The target is a RelE/ParE family toxin of a type II toxin-antitoxin system from Sphingosinicellaceae, or possibly one domain of it.

Target sequence: MPRLRLTAATRRDLDAIYDHGFVTFGQATADRYAAMLVATAQSLLAFPLMGPEVPGRNPPLRRFSAESHVIYYRPDADGILVTRVLHARMATRGRV

The binder is a 121-residue nanobody, starting from this sequence: QVQLQESGGGLVQAGGSLRLSCAASGRNFSIYPMGWFRQAPGTEREFVAAINWIVGITYYADSVKGRFTISIDKAKNTVYLQMNSLKPEDTAVYYCAAAVELPSGRREEYWGQGTQVTVSS

Numbering runs sequentially along each chain, without an antibody scheme. The site centers on a target helix bearing Met36, Thr40, Ser43 and Ala46, with Phe47 and Met50 in the following loop and Phe64 on a strand. The nanobody meets it with CDR1 (Pro33), CDR2 (Asn52, Ile57, Tyr59), CDR3 (Ala97, Ala99) and framework (Phe37 and its own Phe47).

All structures and binding effects here are computed, and none is measured. Each mutant carries substitutions in the nanobody and is compared with the template, the best design so far.

## Mutant 1

What happens on changing tyrosine 59 to glutamine, alanine 99 to phenylalanine and glutamate 109 to arginine?

The mutant is expected to be a stronger binder and becomes the template. Gln59 keeps tyrosine's hydrogen bond to target Ser43 and its packing against Thr40, Met50 and Phe64. Phe99 still covers target Ala46 and trades Phe47 for Pro2. Where the glutamate in CDR3 only grazed the target, Arg109 hydrogen-bonds to the backbone of Leu45 and Ala46 and rests against Ala46 and Pro48. Carbonyls at a helix end suit arginine's positive charge, though the three substitutions share the credit.

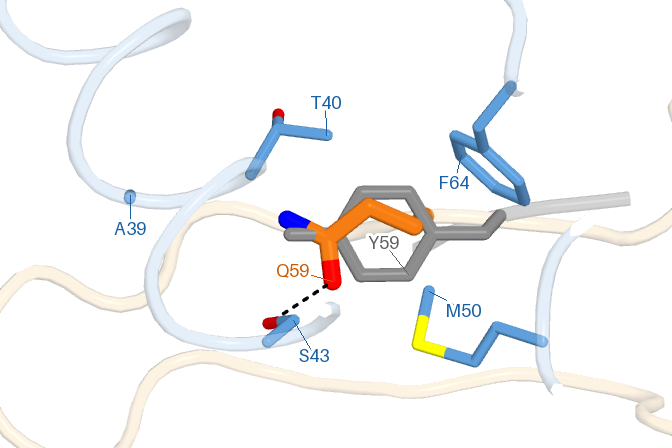
Tyrosine 59 to glutamine near Thr40, Ser43, Met50 and Phe64, with the old side chain gray, the new one orange and target residues blue. Here and below, any dashes link polar atoms that lie close in one sampled model; the discussion ignores those that don't recur across predictions.

## Mutant 2

What does changing arginine 109 to lysine do?

It is predicted to impair binding severely. No reliable complex emerges, although the charge is conserved. Lysine may be less able than arginine's broad guanidinium group to bridge the backbone of target Leu45 and Ala46, but that hardly explains so large a loss.

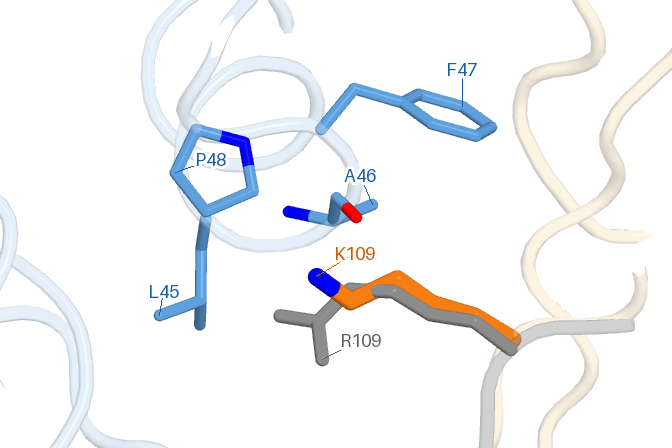
Arginine 109 to lysine beside target Leu45, Ala46, Phe47 and Pro48.

## Mutant 3

And arginine 109 to glutamate, the starting residue?

This mutant is expected to be a weaker binder. Glu109 only brushes target Ala46 and Phe47, and a carboxylate cannot donate hydrogen bonds to backbone carbonyls. This isolated reversal shows that arginine contributes in the template.

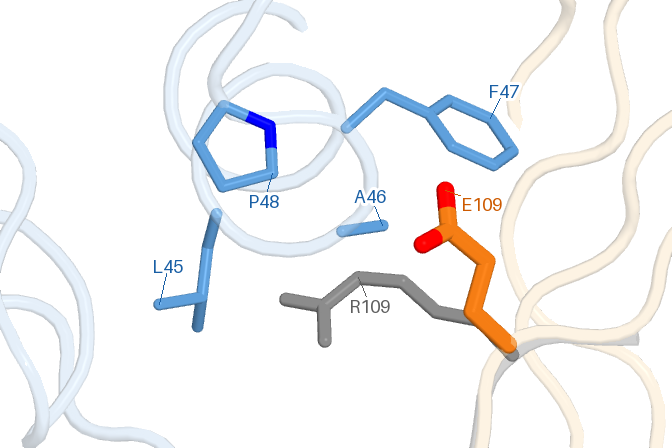
Arginine 109 to glutamate near target Leu45 through Pro48.

## Mutant 4

How does arginine 109 to proline fare?

It is predicted to destabilize the complex. Proline forfeits the hydrogen bonds and lies against target Leu49 as the nanobody shifts. Target Phe47 exchanges binder Phe37 and Ala97 for Pro33 and Ala50, while binder Ile57 leaves target Met36.

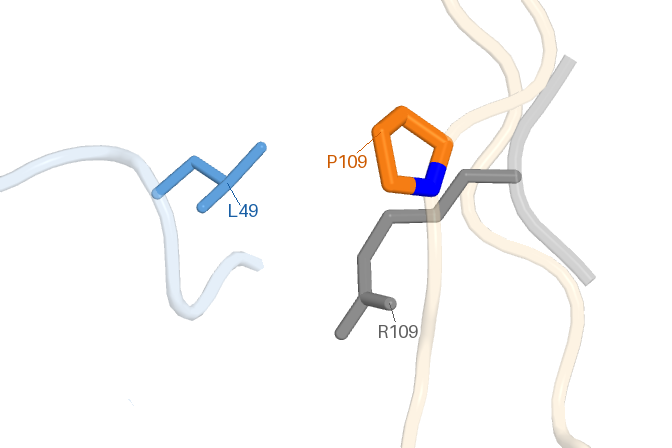
Arginine 109 to proline near target Leu49, with the old binder laid onto the new pose.

## Mutant 5

What follows from changing glutamine 59 to arginine?

A much weaker binder is expected, with no dependable docking. Gln59 bonds to target Ser43 amid Thr40, Met50 and Phe64. That largely nonpolar patch accommodates neutral glutamine or tyrosine, but probably not a long, charged side chain.

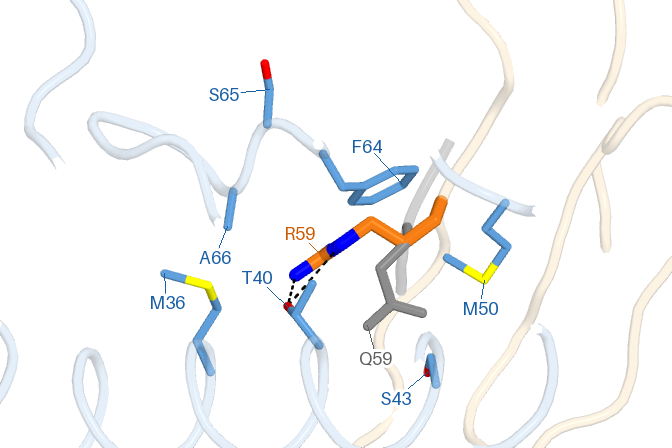
Glutamine 59 to arginine among target Met36, Thr40, Ser43, Met50 and Phe64.

## Mutant 6

What if alanine 50 to phenylalanine is paired with alanine 97 to phenylalanine?

The pair is predicted to destabilize the complex greatly, leaving its arrangement uncertain. Binder Ala50 sits just within reach of target Ser43 and Met50, and Ala97 lies against target Phe47. Either ring, or both, may overcrowd the interface.

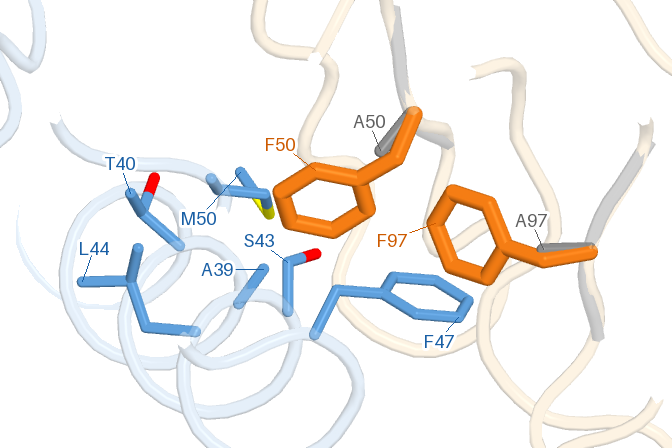
Alanine 50 to phenylalanine and alanine 97 to phenylalanine, laid onto the template's pose near target Ser43, Phe47 and Met50.

## Mutant 7

What comes of glycine 35 to valine, alanine 97 to methionine and alanine 98 to tyrosine?

Together they are predicted to impair binding heavily, and no trustworthy pose results. All three small residues lie near target Phe47, with Ala97 in closest contact. Enlarging them may fill the space its ring needs, though none can be blamed individually.

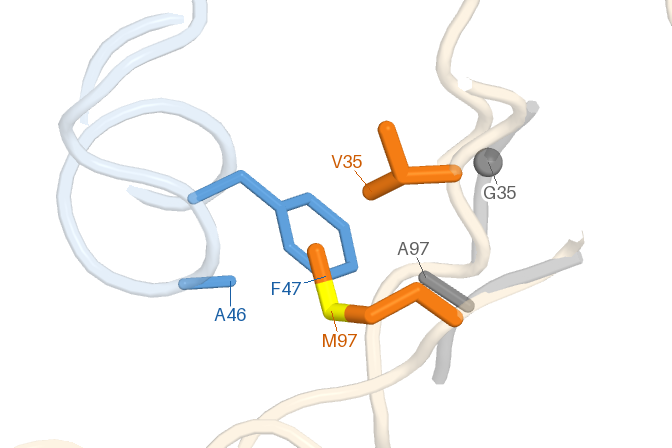
Alanine 97 to methionine and glycine 35 to valine, laid onto the template's pose by target Ala46 and Phe47.

## Mutant 8

How about alanine 50 to glutamate, alanine 98 to aspartate and arginine 109 to valine?

The mutant is expected to be a far weaker binder and cannot be placed with confidence. Acids replace alanines that skim target Ser43, Met50 and Phe47, where burying charge is probably costly. Valine also lacks arginine's means of bonding to the target backbone.

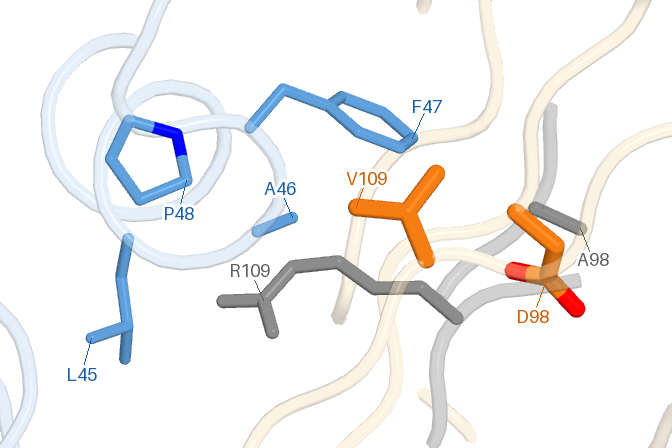
Arginine 109 to valine and alanine 98 to aspartate, laid onto the template's pose near target Leu45 through Pro48.

## Mutant 9

What is the effect of glycine 105 to valine?

It is predicted to destabilize the complex sharply, with no convincing binding mode. This CDR3 glycine scarcely meets target Met1, so contacts do not explain the result. The loop may need a backbone shape that valine resists.

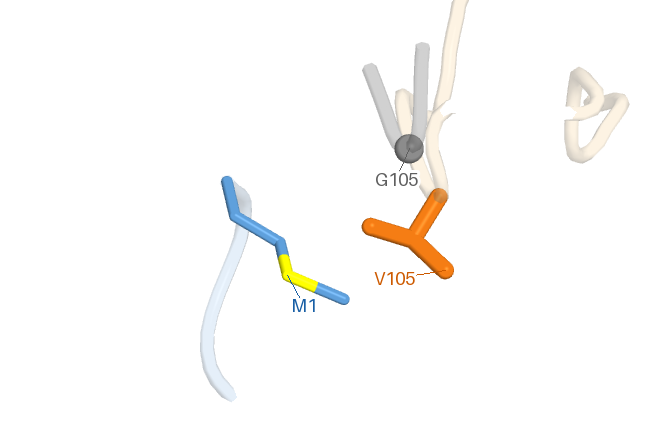
Glycine 105 to valine near target Met1.

## Mutant 10

What about phenylalanine 99 to aspartate?

Binding is predicted to be badly impaired, and the pose becomes unreliable. The ring covers target Pro2 and Ala46, nonpolar side chains that likely offer a short, charged replacement no compensation for shedding water.

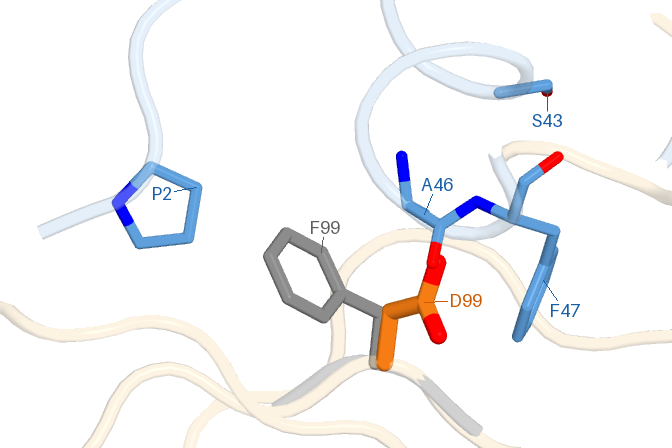
Phenylalanine 99 to aspartate, laid onto the template's pose near target Pro2, Ser43, Ala46 and Phe47.

## Mutant 11

How do phenylalanine 99 to tyrosine and arginine 109 to phenylalanine behave together?

A far weaker binder is expected, without a credible complex. Tyrosine merely adds a hydroxyl to the ring over target Pro2 and Ala46, whereas Phe109 cannot reproduce the bonds to Leu45 and Ala46. Earlier results make position 109 the likelier cause.

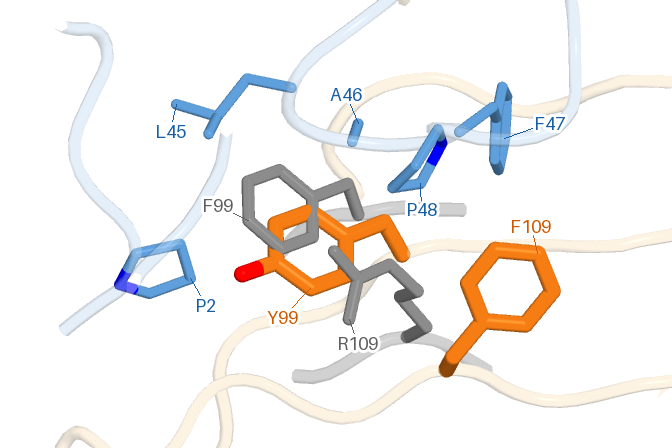
Arginine 109 to phenylalanine and phenylalanine 99 to tyrosine near target Pro2 and Leu45 through Pro48.

## Mutant 12

What does phenylalanine 99 to histidine bring?

It is predicted to impair binding. His99 retains target Ala46 but loses Pro2, while binder Arg109 picks up target Phe47 and drops its bond to the Leu45 backbone. The smaller, more polar ring seems a poorer fit here.

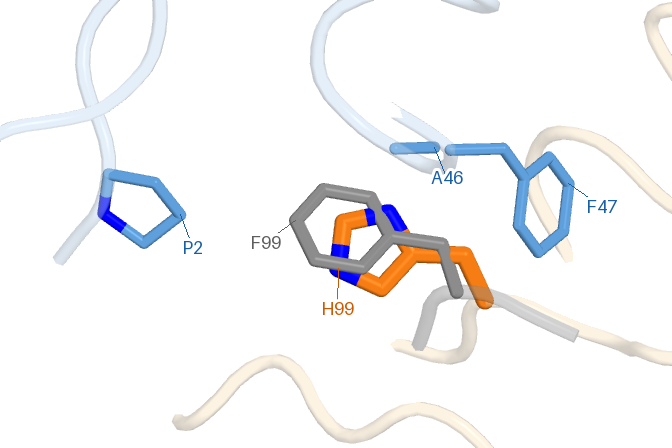
Phenylalanine 99 to histidine beside target Pro2, Ala46 and Phe47.

## Mutant 13

What results from proline 33 to serine, alanine 50 to isoleucine and arginine 109 to glycine?

The combination is predicted to destabilize the complex. Ser33 swaps packing against target Ser43 and Ala46 for a hydrogen bond to Ser43, and Ile50 reaches target Met50. But Gly109 loses the bonds to the target backbone, the nanobody moves, and its Gln59 gives up target Thr40 and the Ser43 bond. The losses apparently outweigh the gains.

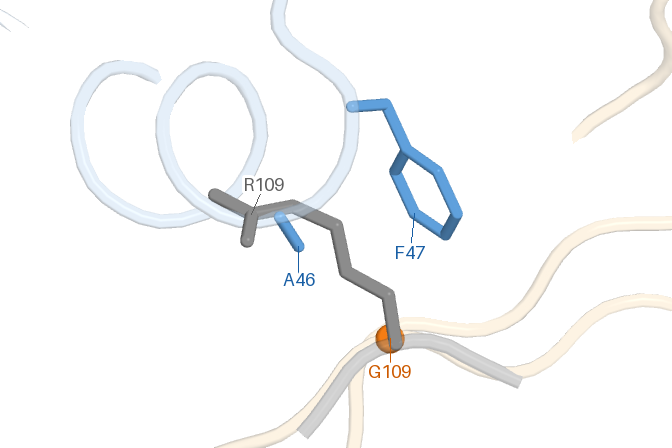
Arginine 109 to glycine near target Ala46 and Phe47, with the old binder laid onto the new pose.

## Mutant 14

What happens with alanine 97 to tyrosine alone?

The mutant is expected to be a much weaker binder, with no well-defined pose. Ala97 already touches target Phe47, so a ring probably has no room. Crowding here could also account for mutants 6 and 7.

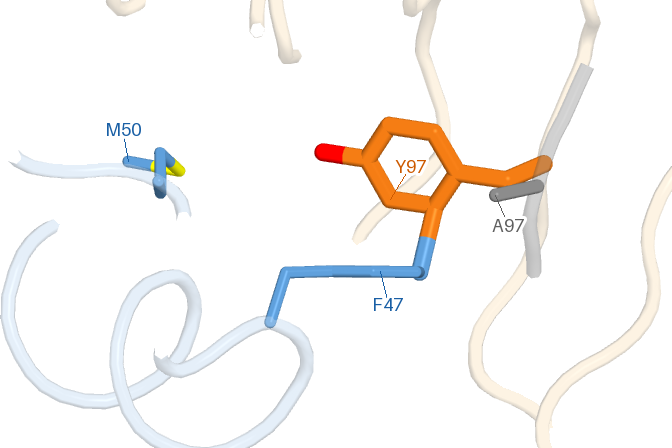
Alanine 97 to tyrosine near target Phe47 and Met50.

## Mutant 15

How does isoleucine 57 to phenylalanine fare alongside phenylalanine 99 to tyrosine?

The pair is predicted to improve binding greatly, and this mutant becomes the template. Phe57 keeps isoleucine's contacts with target Ala35, Met36 and Ala39 and extends to Arg32, plausibly because the small alanines leave room for a flat ring. Binder Asn52 gains hydrogen bonds to target Ser43 and the Ala39 backbone. Tyr99 holds target Ala46 but loses Pro2. The contacts point toward Phe57, though neither substitution is tested alone.

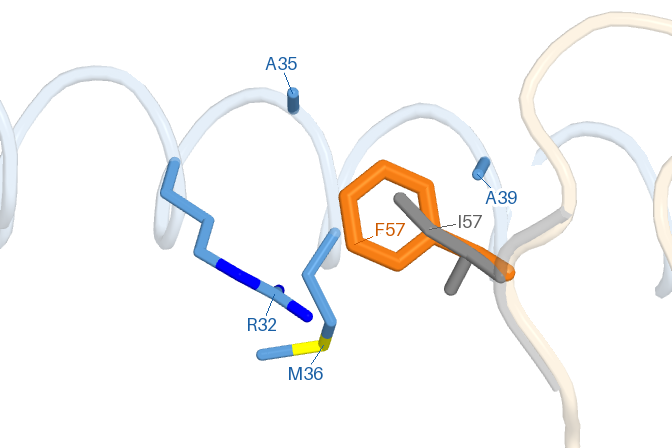
Isoleucine 57 to phenylalanine along target Arg32, Ala35, Met36 and Ala39.

## Mutant 16

What if phenylalanine 57 to isoleucine, glutamine 59 to tyrosine and tyrosine 99 to alanine restore those starting residues?

This is predicted to destabilize the complex substantially. Ile57 touches only Met36 on the target helix, and Ala99 offers Ala46 just a methyl group. Tyr59 keeps similar neighbors but hydrogen-bonds to target Thr40 instead of Ser43. Arg109 remains, so it appears insufficient by itself.

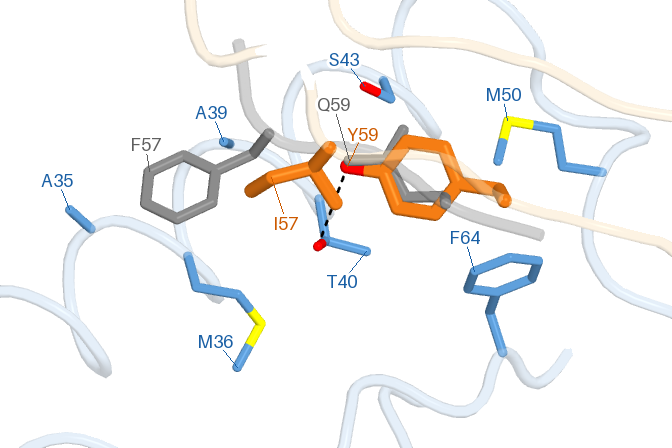
Glutamine 59 to tyrosine and phenylalanine 57 to isoleucine near target Met36, Thr40, Ser43, Met50 and Phe64.

## Mutant 17

What about asparagine 52 to tyrosine, phenylalanine 57 to histidine and tyrosine 99 to valine?

A much weaker binder is expected, and its placement is unresolved. Bulky Tyr52 is unlikely to preserve asparagine's bonds to target Ala39 and Ser43. His57 presents a more polar ring to the helix, and Val99 has less surface for target Ala46. Any of these could be responsible.

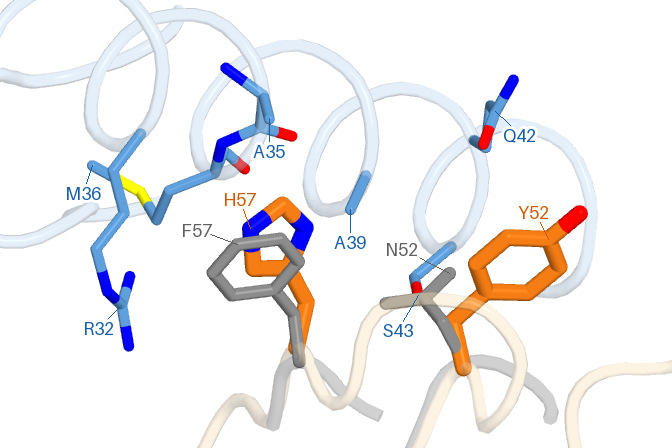
Phenylalanine 57 to histidine and asparagine 52 to tyrosine, laid onto the template's pose along target Arg32 to Ser43.

## Mutant 18

What does proline 33 to valine do?

It is predicted to improve binding markedly, making this mutant the template. Val33 keeps proline's contacts with target Ser43 and Ala46 and adds Phe47, which binder Tyr99 and framework Trp111 now touch as well. The compact, branched side chain seems to help close a nonpolar pocket around that target ring.

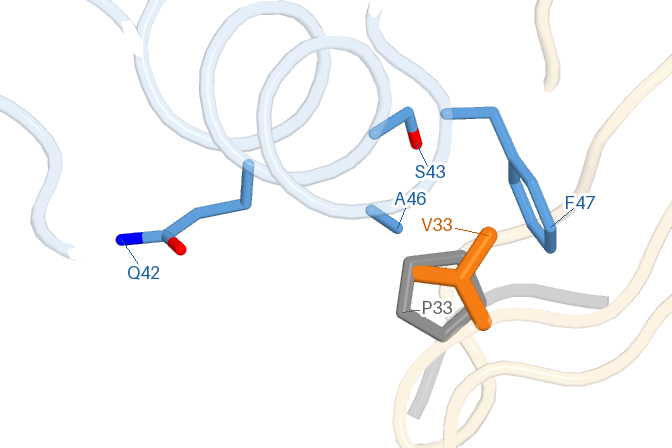
Proline 33 to valine beside target Gln42, Ser43, Ala46 and Phe47.

## Mutant 19

What follows from valine 33 to asparagine, phenylalanine 57 to isoleucine and tyrosine 99 to leucine?

The mutant is expected to be a weaker binder. Asn33 hydrogen-bonds to target Ser43 and still meets Ala46 and Phe47, but Ile57 falls short of Arg32. Leu99 keeps only Ala46, and binder Trp111 also leaves target Phe47. The new bond apparently does not repay the lost packing.

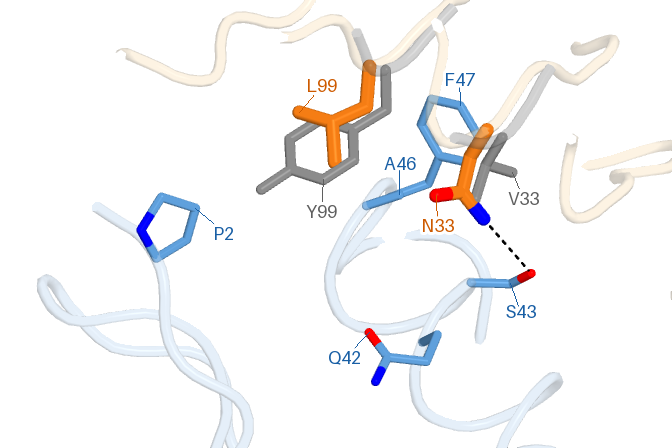
Valine 33 to asparagine and tyrosine 99 to leucine near target Pro2, Ser43, Ala46 and Phe47.

## What the target wants

The best design overall is mutant 18, carrying Val33, Phe57, Gln59, Tyr99 and Arg109. Its interface is confidently modelled, and it is expected to be a far stronger binder than the start.

Its sequence: QVQLQESGGGLVQAGGSLRLSCAASGRNFSIYVMGWFRQAPGTEREFVAAINWIVGFTQYADSVKGRFTISIDKAKNTVYLQMNSLKPEDTAVYYCAAYVELPSGRRERYWGQGTQVTVSS

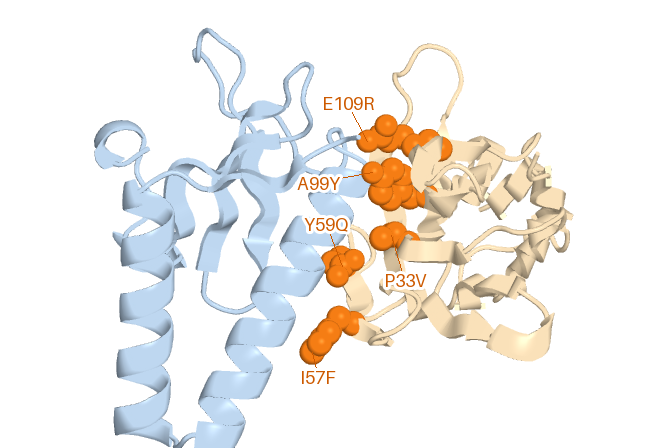
The whole final complex, with the target pale blue, the binder pale orange and side chains that differ from the start as orange spheres.

The predictions favor a nonpolar pocket for target Phe47, built from binder Val33, Phe37, Ala97, Tyr99 and Trp111, with position 97 small and a large aromatic ring at 99. They favor phenylalanine at 57 along the target helix from Arg32 to Ala39, and the binder's framework Phe47 against target Met50 and Phe64.

The preferred polar partners are neutral Asn52 and Gln59 for target Ser43, and specifically arginine at 109 for the backbone of target Leu45 and Ala46. The predictions discourage bulk at binder position 97, arginine at 59, aspartate or histidine at 99, valine in place of Gly105, and combinations that enlarge or charge the small residues at 35, 50 and 98.